Fitting a minibinder to an AMP-binding enzyme C-terminal domain

How does a small helical protein grip a surface where arginines, acids and polar groups lie beside patches of exposed hydrocarbon? Covering hydrocarbon releases water favorably, but covering a charge is costly unless the binder supplies a partner. That is the problem posed by this AMP-binding enzyme C-terminal domain-containing protein from Pseudomonadota.

Target sequence: MIISGGYNVYPKEVEDILNELNQIDETAVFGIPDNDLGERVAAAIVMVKNEQFNQVEIETFVNNKLARYKQPRRYVVLDSLPRNTMGKVQKNELRSKFSRP

Starting binder, 92 residues: SLINYLELSDEEIIEKFEKYFKAFEKGDKNGFIKAFNMLFQLAEDDNELKDRATDLLISFQKEEKKGNAKKVRGKLKENMMEIIEEAIKKRQ

Computed backbone of the complex, before any changes:
Amino acid sequence: MIISGGYNVYPKEVEDILNELNQIDETAVFGIPDNDLGERVAAAIVMVKNEQFNQVEIETFVNNKLARYKQPRRYVVLDSLPRNTMGKVQKNELRSKFSRP
Amino acid sequence: SLINYLELSDEEIIEKFEKYFKAFEKGDKNGFIKAFNMLFQLAEDDNELKDRATDLLISFQKEEKKGNAKKVRGKLKENMMEIIEEAIKKRQ
């Protein structure tokens, strides 16, 4: 659970919306520190092979489906998501790597 | 991204923005998309500029849905240029 601007944001709800986009292969939603919000919602995106990241397109889709406070305020494009030996996405590594502005 | 606006000169950034926005004013939706994706890329290291860019996109799309796109287009251009100029200054 992410707390952004005093609102509870559940990463799975945001991830489920992002995964509706056929150009996205994998996504992980996590909170990073923010001076104004406490936390800001961030999304790590792995694009389907040969698909180009288009932030306008993704934000337009998300804006039609989620309230503004749930929407990612930072997008990071990765070749793959970090996983442990059990195959679980390591959101602690994502938070550590991308917590700087 | 195949386009890296961060490697362009200040003058090249401004020239491309003007070209994209002019194309948008003539009805080319790709001009709008390119102008905003440039804005997002230029703002990538600044949370305040990123939030302002997203808020402009959302606000314009609401007005567009109401049929007010032409009415608000001039102010949109001004607000986007302010973000571009601020991003350019910060990279100096």
């Amino acid at each position: 659970m992410i707390i952004s601007g005093g609102y509870n944001v559940y990463p799975k709800e945001v991830e489920d919306i992002l995964n509706e986009l056929n150009q996205i292969d994998e996504t992980a939603v996590f909170g990073i520190p923010d001076n104004d919000l406490g936390e800001r919602v961030a999304a790590a995106i792995v694009m389907v092979k040969n698909e180009q990241f288009n932030q306008v397109e993704i934000e337009t889709f998300v804006n039609n489906k989620l309230a503004r406070y749930k929407q990612p305020r930072r997008y990071v494009v990765l070749d793959s998501l970090p996983r442990n030996t059990m195959g679980k996405v390591q959101k602690n590594e994502l938070r550590s790597k991308f917590s700087r502005p | 991204s195949l386009i890296n606006y961060l490697e362009l000169s200040d003058e090249e950034i401004i020239e491309k923005f003007e070209k994209y926005f002019k194309a948008f004013e003539k009805g080319d939706k790709n001009g709008f998309i390119k102008a905003f994706n440039m804005l997002f890329q230029l703002a990538e290291d600044d949370n305040e500029l990123k939030d302002r860019a997203t808020d402009l996109l959302i606000s314009f799309q609401k007005e567009e849905k109401k049929g007010n796109a032409k009415k608000v287009r001039g102010k949109l251009k001004e607000n986007m240029m302010e973000i571009i100029e601020e991003a350019i200054k910060k990279r100096q």

Every structure and binding effect here is computed, not measured. Each design changes the binder and is compared with the best design so far, replacing it only if predicted to be better.

1. Ile33, on the binder's second helix, only grazes target Asn54 and Val56. With I33N, does the binder become less sticky? Prediction: no, stickier, and the change stays. Asn33 rests against target Asn54, and the pose shifts, bringing the binder's Asn47 and Glu44 backbone into hydrogen bonds with target Arg40. A slightly smaller side chain may let the helix settle differently.

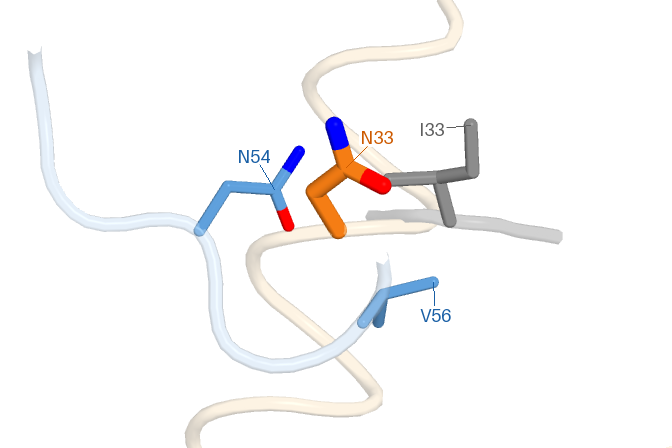
I33N beside target Asn54 and Val56, with the old side chain gray, the new one orange and target residues blue. Dashes in these pictures mark polar contacts in a single prediction; a bond that most other predictions lack is treated as absent in the text.

2. On the binder's third helix, Thr54 leans on target Arg68, and Ile58 on target Asn63. What's the verdict on T54I/I58M? Prediction: favorable, binding improves, and both changes stay. Ile54 reaches target Glu59 as well, while Met58 adds target Thr60. Extra nonpolar surface against the carbon portions of these side chains probably helps, though neither change can be credited alone.

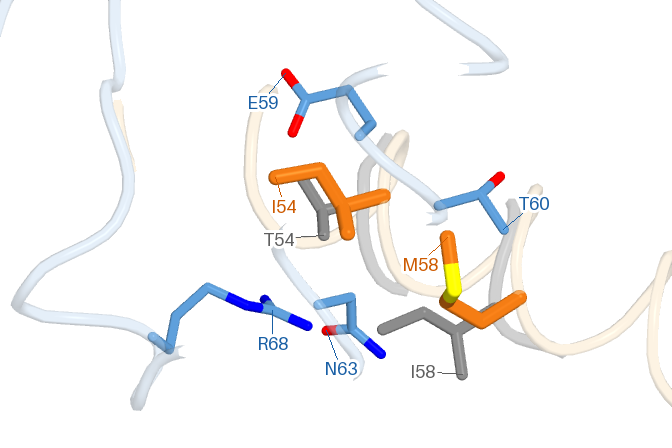
T54I/I58M with target Glu59, Thr60, Asn63 and Arg68.

3. Binder Glu44, ending the second helix, lies against target Arg74 in a salt bridge and makes a backbone hydrogen bond to target Arg40. What is the expected outcome of E44Q? Prediction: probably improved binding, so Gln44 stays. The backbone bond survives but the salt bridge disappears, leaving the gain unexplained by the contacts.

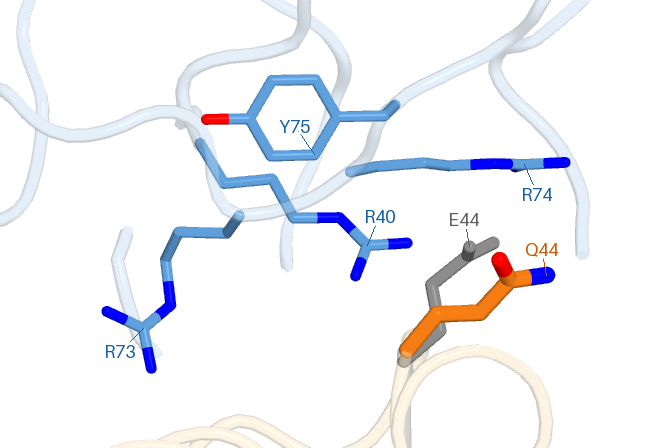
E44Q with target Arg40, Arg73, Arg74 and Tyr75.

4. Binder Leu2, in the N-terminal loop, nestles against target Phe53 and Val77, while Gln44 bonds to target Arg40 through the backbone. Does L2N/Q44E make the association less stable? Prediction: yes, much less stable. Glu44 regains its salt bridge, but Asn2 only brushes target Phe53. Glutamate has already proved the poorer choice in design 3, and losing hydrophobic contact probably adds to the cost.

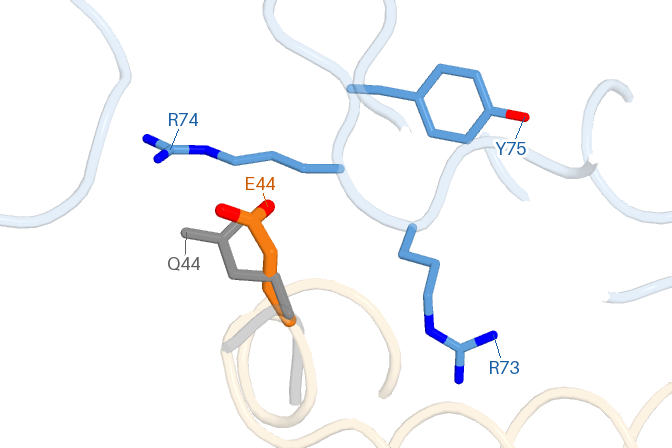
Q44E with target Arg73, Arg74 and Tyr75.

5. Binder Asn33 touches target Asn54, and Asp51, on the third helix, forms salt bridges with target Arg68 and Arg73. Would N33Y/D51I be a stronger or a weaker candidate? Prediction: far weaker, it seems. No reliable bound structure emerges. Isoleucine cannot pair with the arginines, and tyrosine may crowd position 33; either could be responsible.

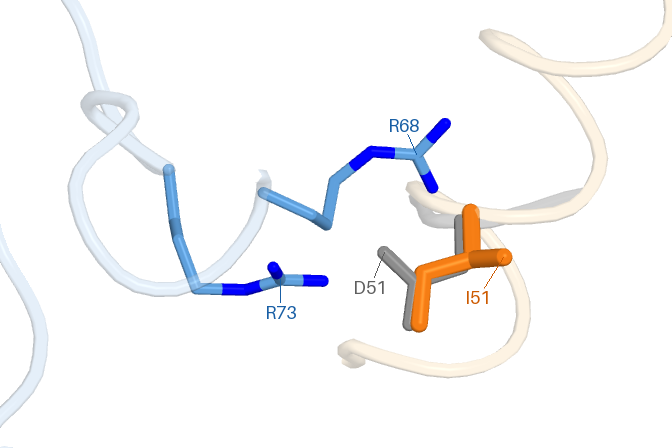
D51I, overlaid on the earlier design's pose, with target Arg68 and Arg73.

6. On the binder's second helix, Phe36 covers target Val56, and Phe40 spans target Gln55, Val56 and Glu59. With F36I/F40W, does the binder become less sticky? Prediction: yes, far less sticky. The binder's placement becomes uncertain. Both replacements are hydrophobic, so shape is the likelier problem at one or both positions.

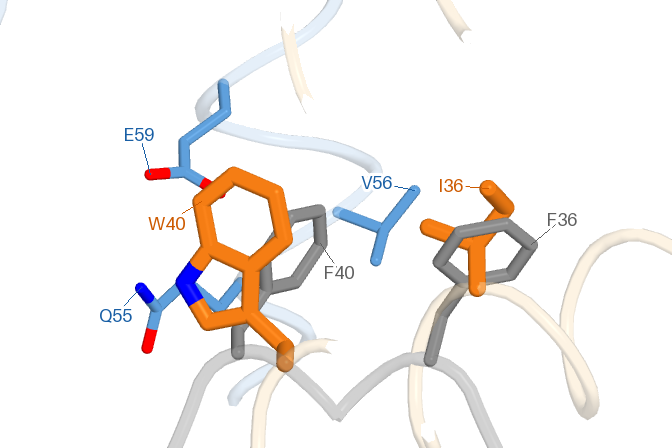
F36I/F40W with target Gln55, Val56 and Glu59.

7. Binder Phe40 still lies across target Gln55, Val56 and Glu59. What's the verdict on F40Y? Prediction: very unfavorable, with much weaker binding. Tyr40 hydrogen-bonds to target Glu59 but leaves Val56. Binder Lys50 loses its salt bridge to that glutamate, and binder Met58 slips off target Thr60. The added hydroxyl may be hard to accommodate even with a partner.

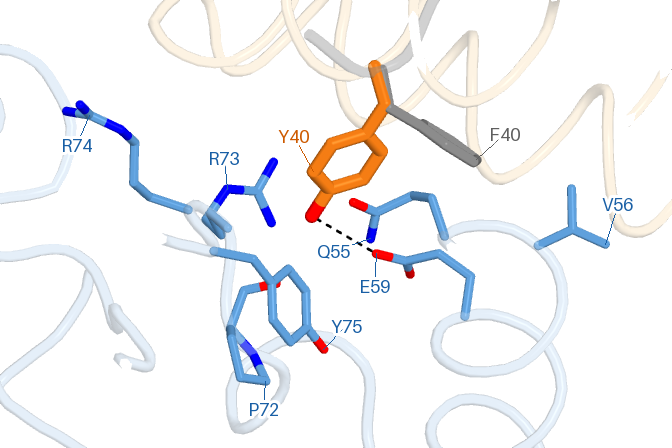
F40Y with target Gln55, Val56, Glu59, Pro72, Arg73, Arg74 and Tyr75.

8. Binder Asn33 touches target Asn54, and a helical turn away, Asn37 hydrogen-bonds to the backbone of target Gln55. What is the expected outcome of N33V/N37Q? Prediction: probably improved binding, and both changes stay. Val33 contacts target Asn54 and Val56, while Gln37 keeps the hydrogen bond and lies along target Phe53 and Gln55. Fuller packing by either or both is the likely reason.

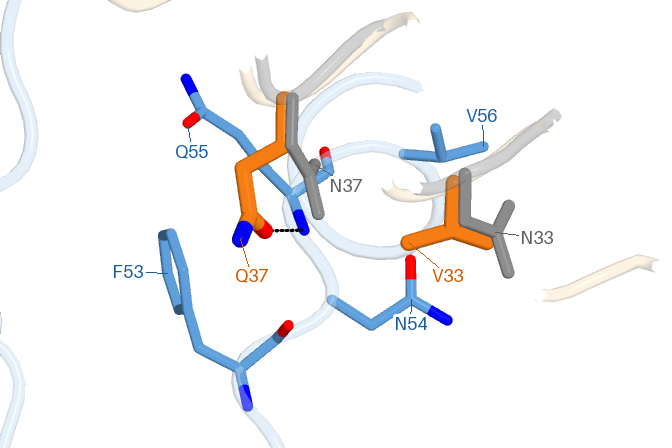
N33V/N37Q with target Phe53, Asn54, Gln55 and Val56.

9. Binder Gln44 now touches target Arg74 besides its backbone bond to Arg40. Gln61, on the binder's third helix, rests on target Thr60 and hydrogen-bonds to it. Does Q44M/Q61R make the association less stable? Prediction: yes, less stable. Met44 keeps only the backbone bond, and Arg61 merely skims target Val56 and Thr60. Either loss could account for the decline.

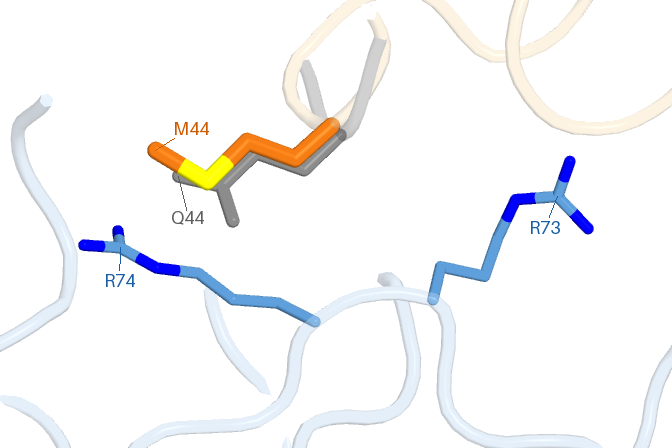
Q44M with target Arg73 and Arg74.

10. Binder Asp45, in the loop between the second and third helices, forms a salt bridge with target Arg40. Would D45V be a stronger or a weaker candidate? Prediction: far weaker, it seems. The complex cannot be modelled with confidence. Valine offers the arginine no countercharge and may also suit the turn poorly.

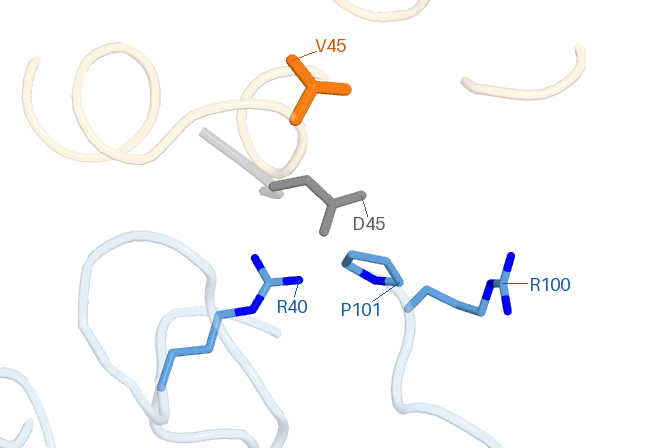
D45V, overlaid on the earlier design's pose, with target Arg40, Arg100 and Pro101.

11. Return to binder Gln44, which touches target Arg74 and bonds through the backbone to Arg40. With Q44R, does the binder become less sticky? Prediction: yes, far less sticky. No dependable pose is found. A long, positive side chain among the target's arginines is plausibly repelled.

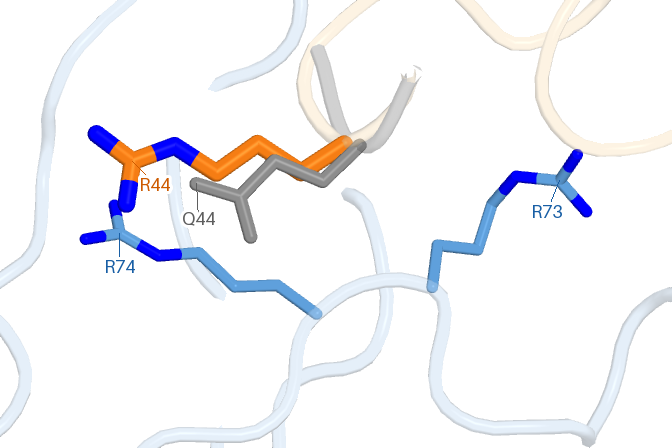
Q44R, overlaid on the earlier design's pose, with target Arg73 and Arg74.

12. Binder Val33 sits against target Asn54 and Val56, while Asp45 pairs with target Arg40. What's the verdict on V33I/D45N? Prediction: very unfavorable, with much weaker binding. The binder has no convincing placement. Asparagine keeps aspartate's shape without its charge, echoing design 10, but isoleucine is also the poorer residue in design 1, so both may contribute.

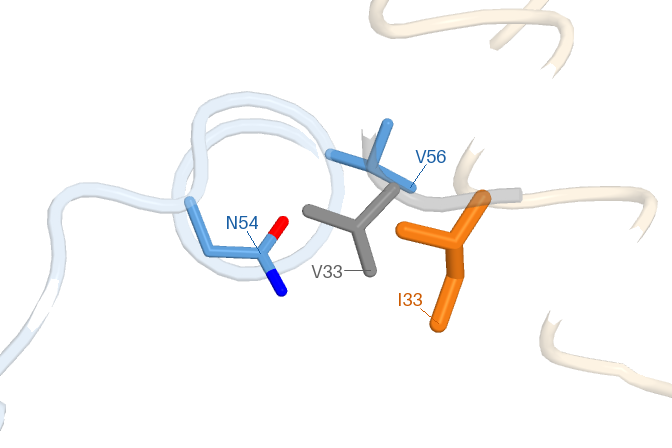
V33I with target Asn54 and Val56.

13. Consider binder Val33 alone, against target Asn54 and Val56. What is the expected outcome of V33S? Prediction: probably diminished binding. Ser33 hardly reaches either residue, and binder Gln37 loses its hydrogen bond to the target Gln55 backbone. Serine seems too small to fill the space.

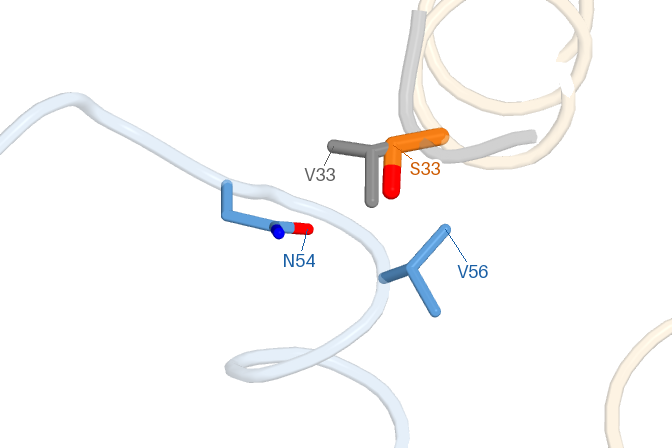
V33S with target Asn54 and Val56.

14. Binder Phe40 rests on target Gln55 and Glu59. Asn47, on the binder's third helix, hydrogen-bonds to target Asp34 and Arg73 and touches Leu37. Does F40W/N47D make the association less stable? Prediction: yes, much less stable. No trustworthy arrangement emerges. Asp47 would put negative charge beside target Asp34, and tryptophan may be too bulky, but their effects cannot be separated.

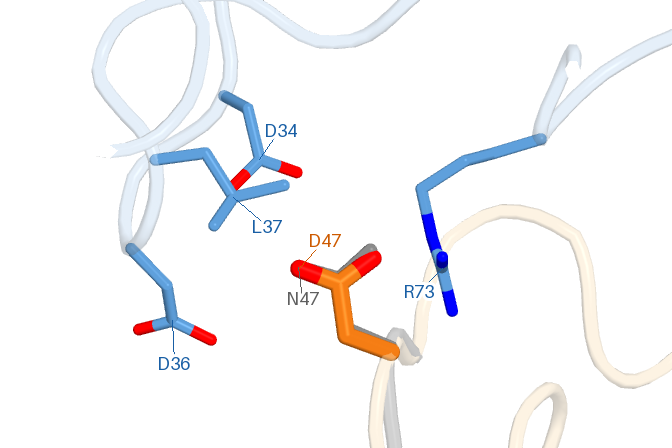
N47D, overlaid on the earlier design's pose, with target Asp34, Asp36, Leu37 and Arg73.

15. Binder Leu2 contacts target Phe53 and Val77. Binder Gln37 lies along target Phe53 and Gln55, bonding to the latter's backbone. Would L2W/Q37N be a stronger or a weaker candidate? Prediction: neither; it seems equivalent and is not kept. Trp2 covers the same patch, and Asn37 hydrogen-bonds to the backbone of both target Phe53 and Gln55. Each role seems preserved, though opposing effects could be cancelling.

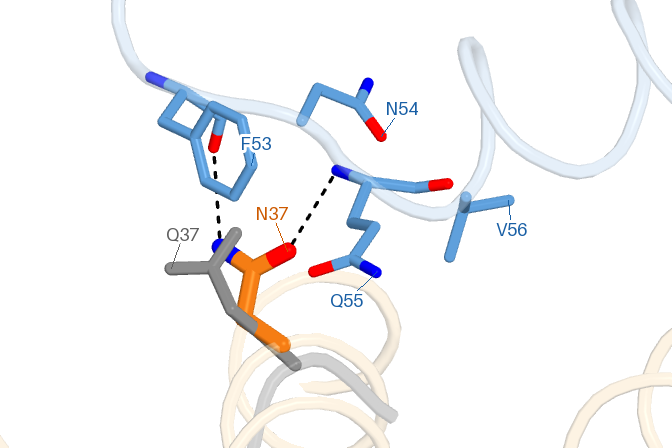
Q37N with target Phe53, Asn54, Gln55 and Val56.

16. Binder Asp51 still bridges target Arg68 and Arg73. With D51Y, does the binder become less sticky? Prediction: yes, far less sticky. The bound arrangement becomes unreliable. This lone change supports the suspicion from design 5 that the arginines need a compact, negative partner.

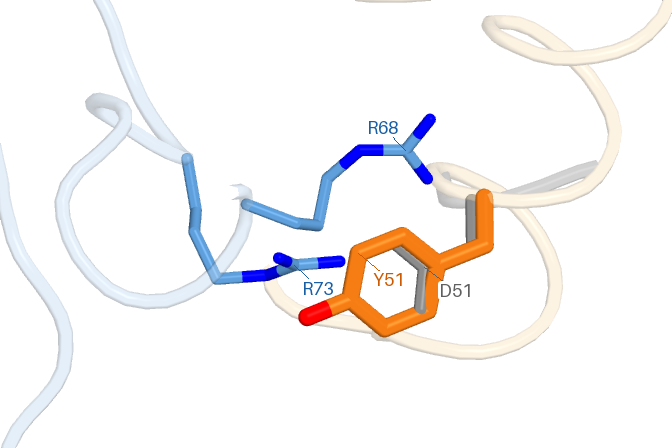
D51Y, overlaid on the earlier design's pose, with target Arg68 and Arg73.

17. Binder Phe40 lies on target Gln55 and Glu59, now with Val33 and Gln37 on its helix. What's the verdict on F40Y in this setting? Prediction: unfavorable, with weaker binding. Tyr40 touches the same residues, so the contacts do not explain the loss. As in design 7, burying a hydroxyl may carry a cost.

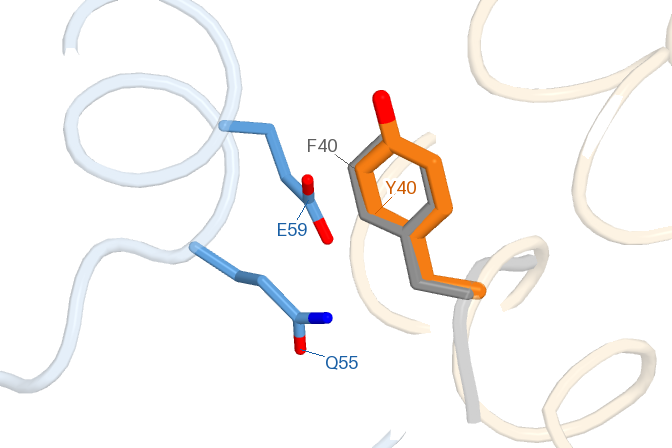
F40Y with target Gln55 and Glu59.

The best overall is design 8, which carries I33V/N37Q/E44Q/T54I/I58M relative to the start and is predicted to bind far better.

Final sequence: SLINYLELSDEEIIEKFEKYFKAFEKGDKNGFVKAFQMLFQLAQDDNELKDRAIDLLMSFQKEEKKGNAKKVRGKLKENMMEIIEEAIKKRQ

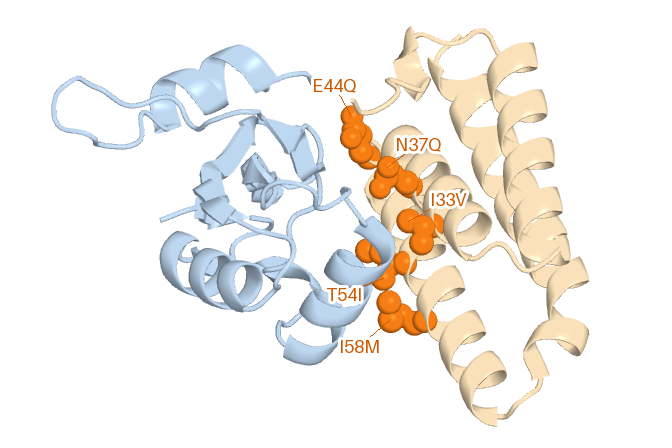
The final complex, with the target pale blue, the binder pale orange and side chains that differ from the start as orange spheres.

What, then, does this target want? The predictions favor aspartates at binder positions 45 and 51, facing target Arg40 and the Arg68/Arg73 pair. Nearby, they favor neutral amides: Gln44 beside target Arg74 and, less certainly, Asn47 between target Asp34 and Arg73.

Along the target stretch from Phe53 to Asn63, they favor closely fitted packing: compact Val33, the rings of Phe36 and Phe40, and Ile54 with Met58. An amide at binder position 37 meets the target backbone, Gln61 meets target Thr60, and a hydrophobic residue at position 2 covers target Phe53 and Val77. Apart from positions 33 and 40, this advice rests on paired changes.

The predictions disfavor removing either aspartate, placing either charge at position 44, shrinking position 33 to serine, and enlarging Phe40. A new salt bridge or hydrogen bond is not enough by itself to make a design better here.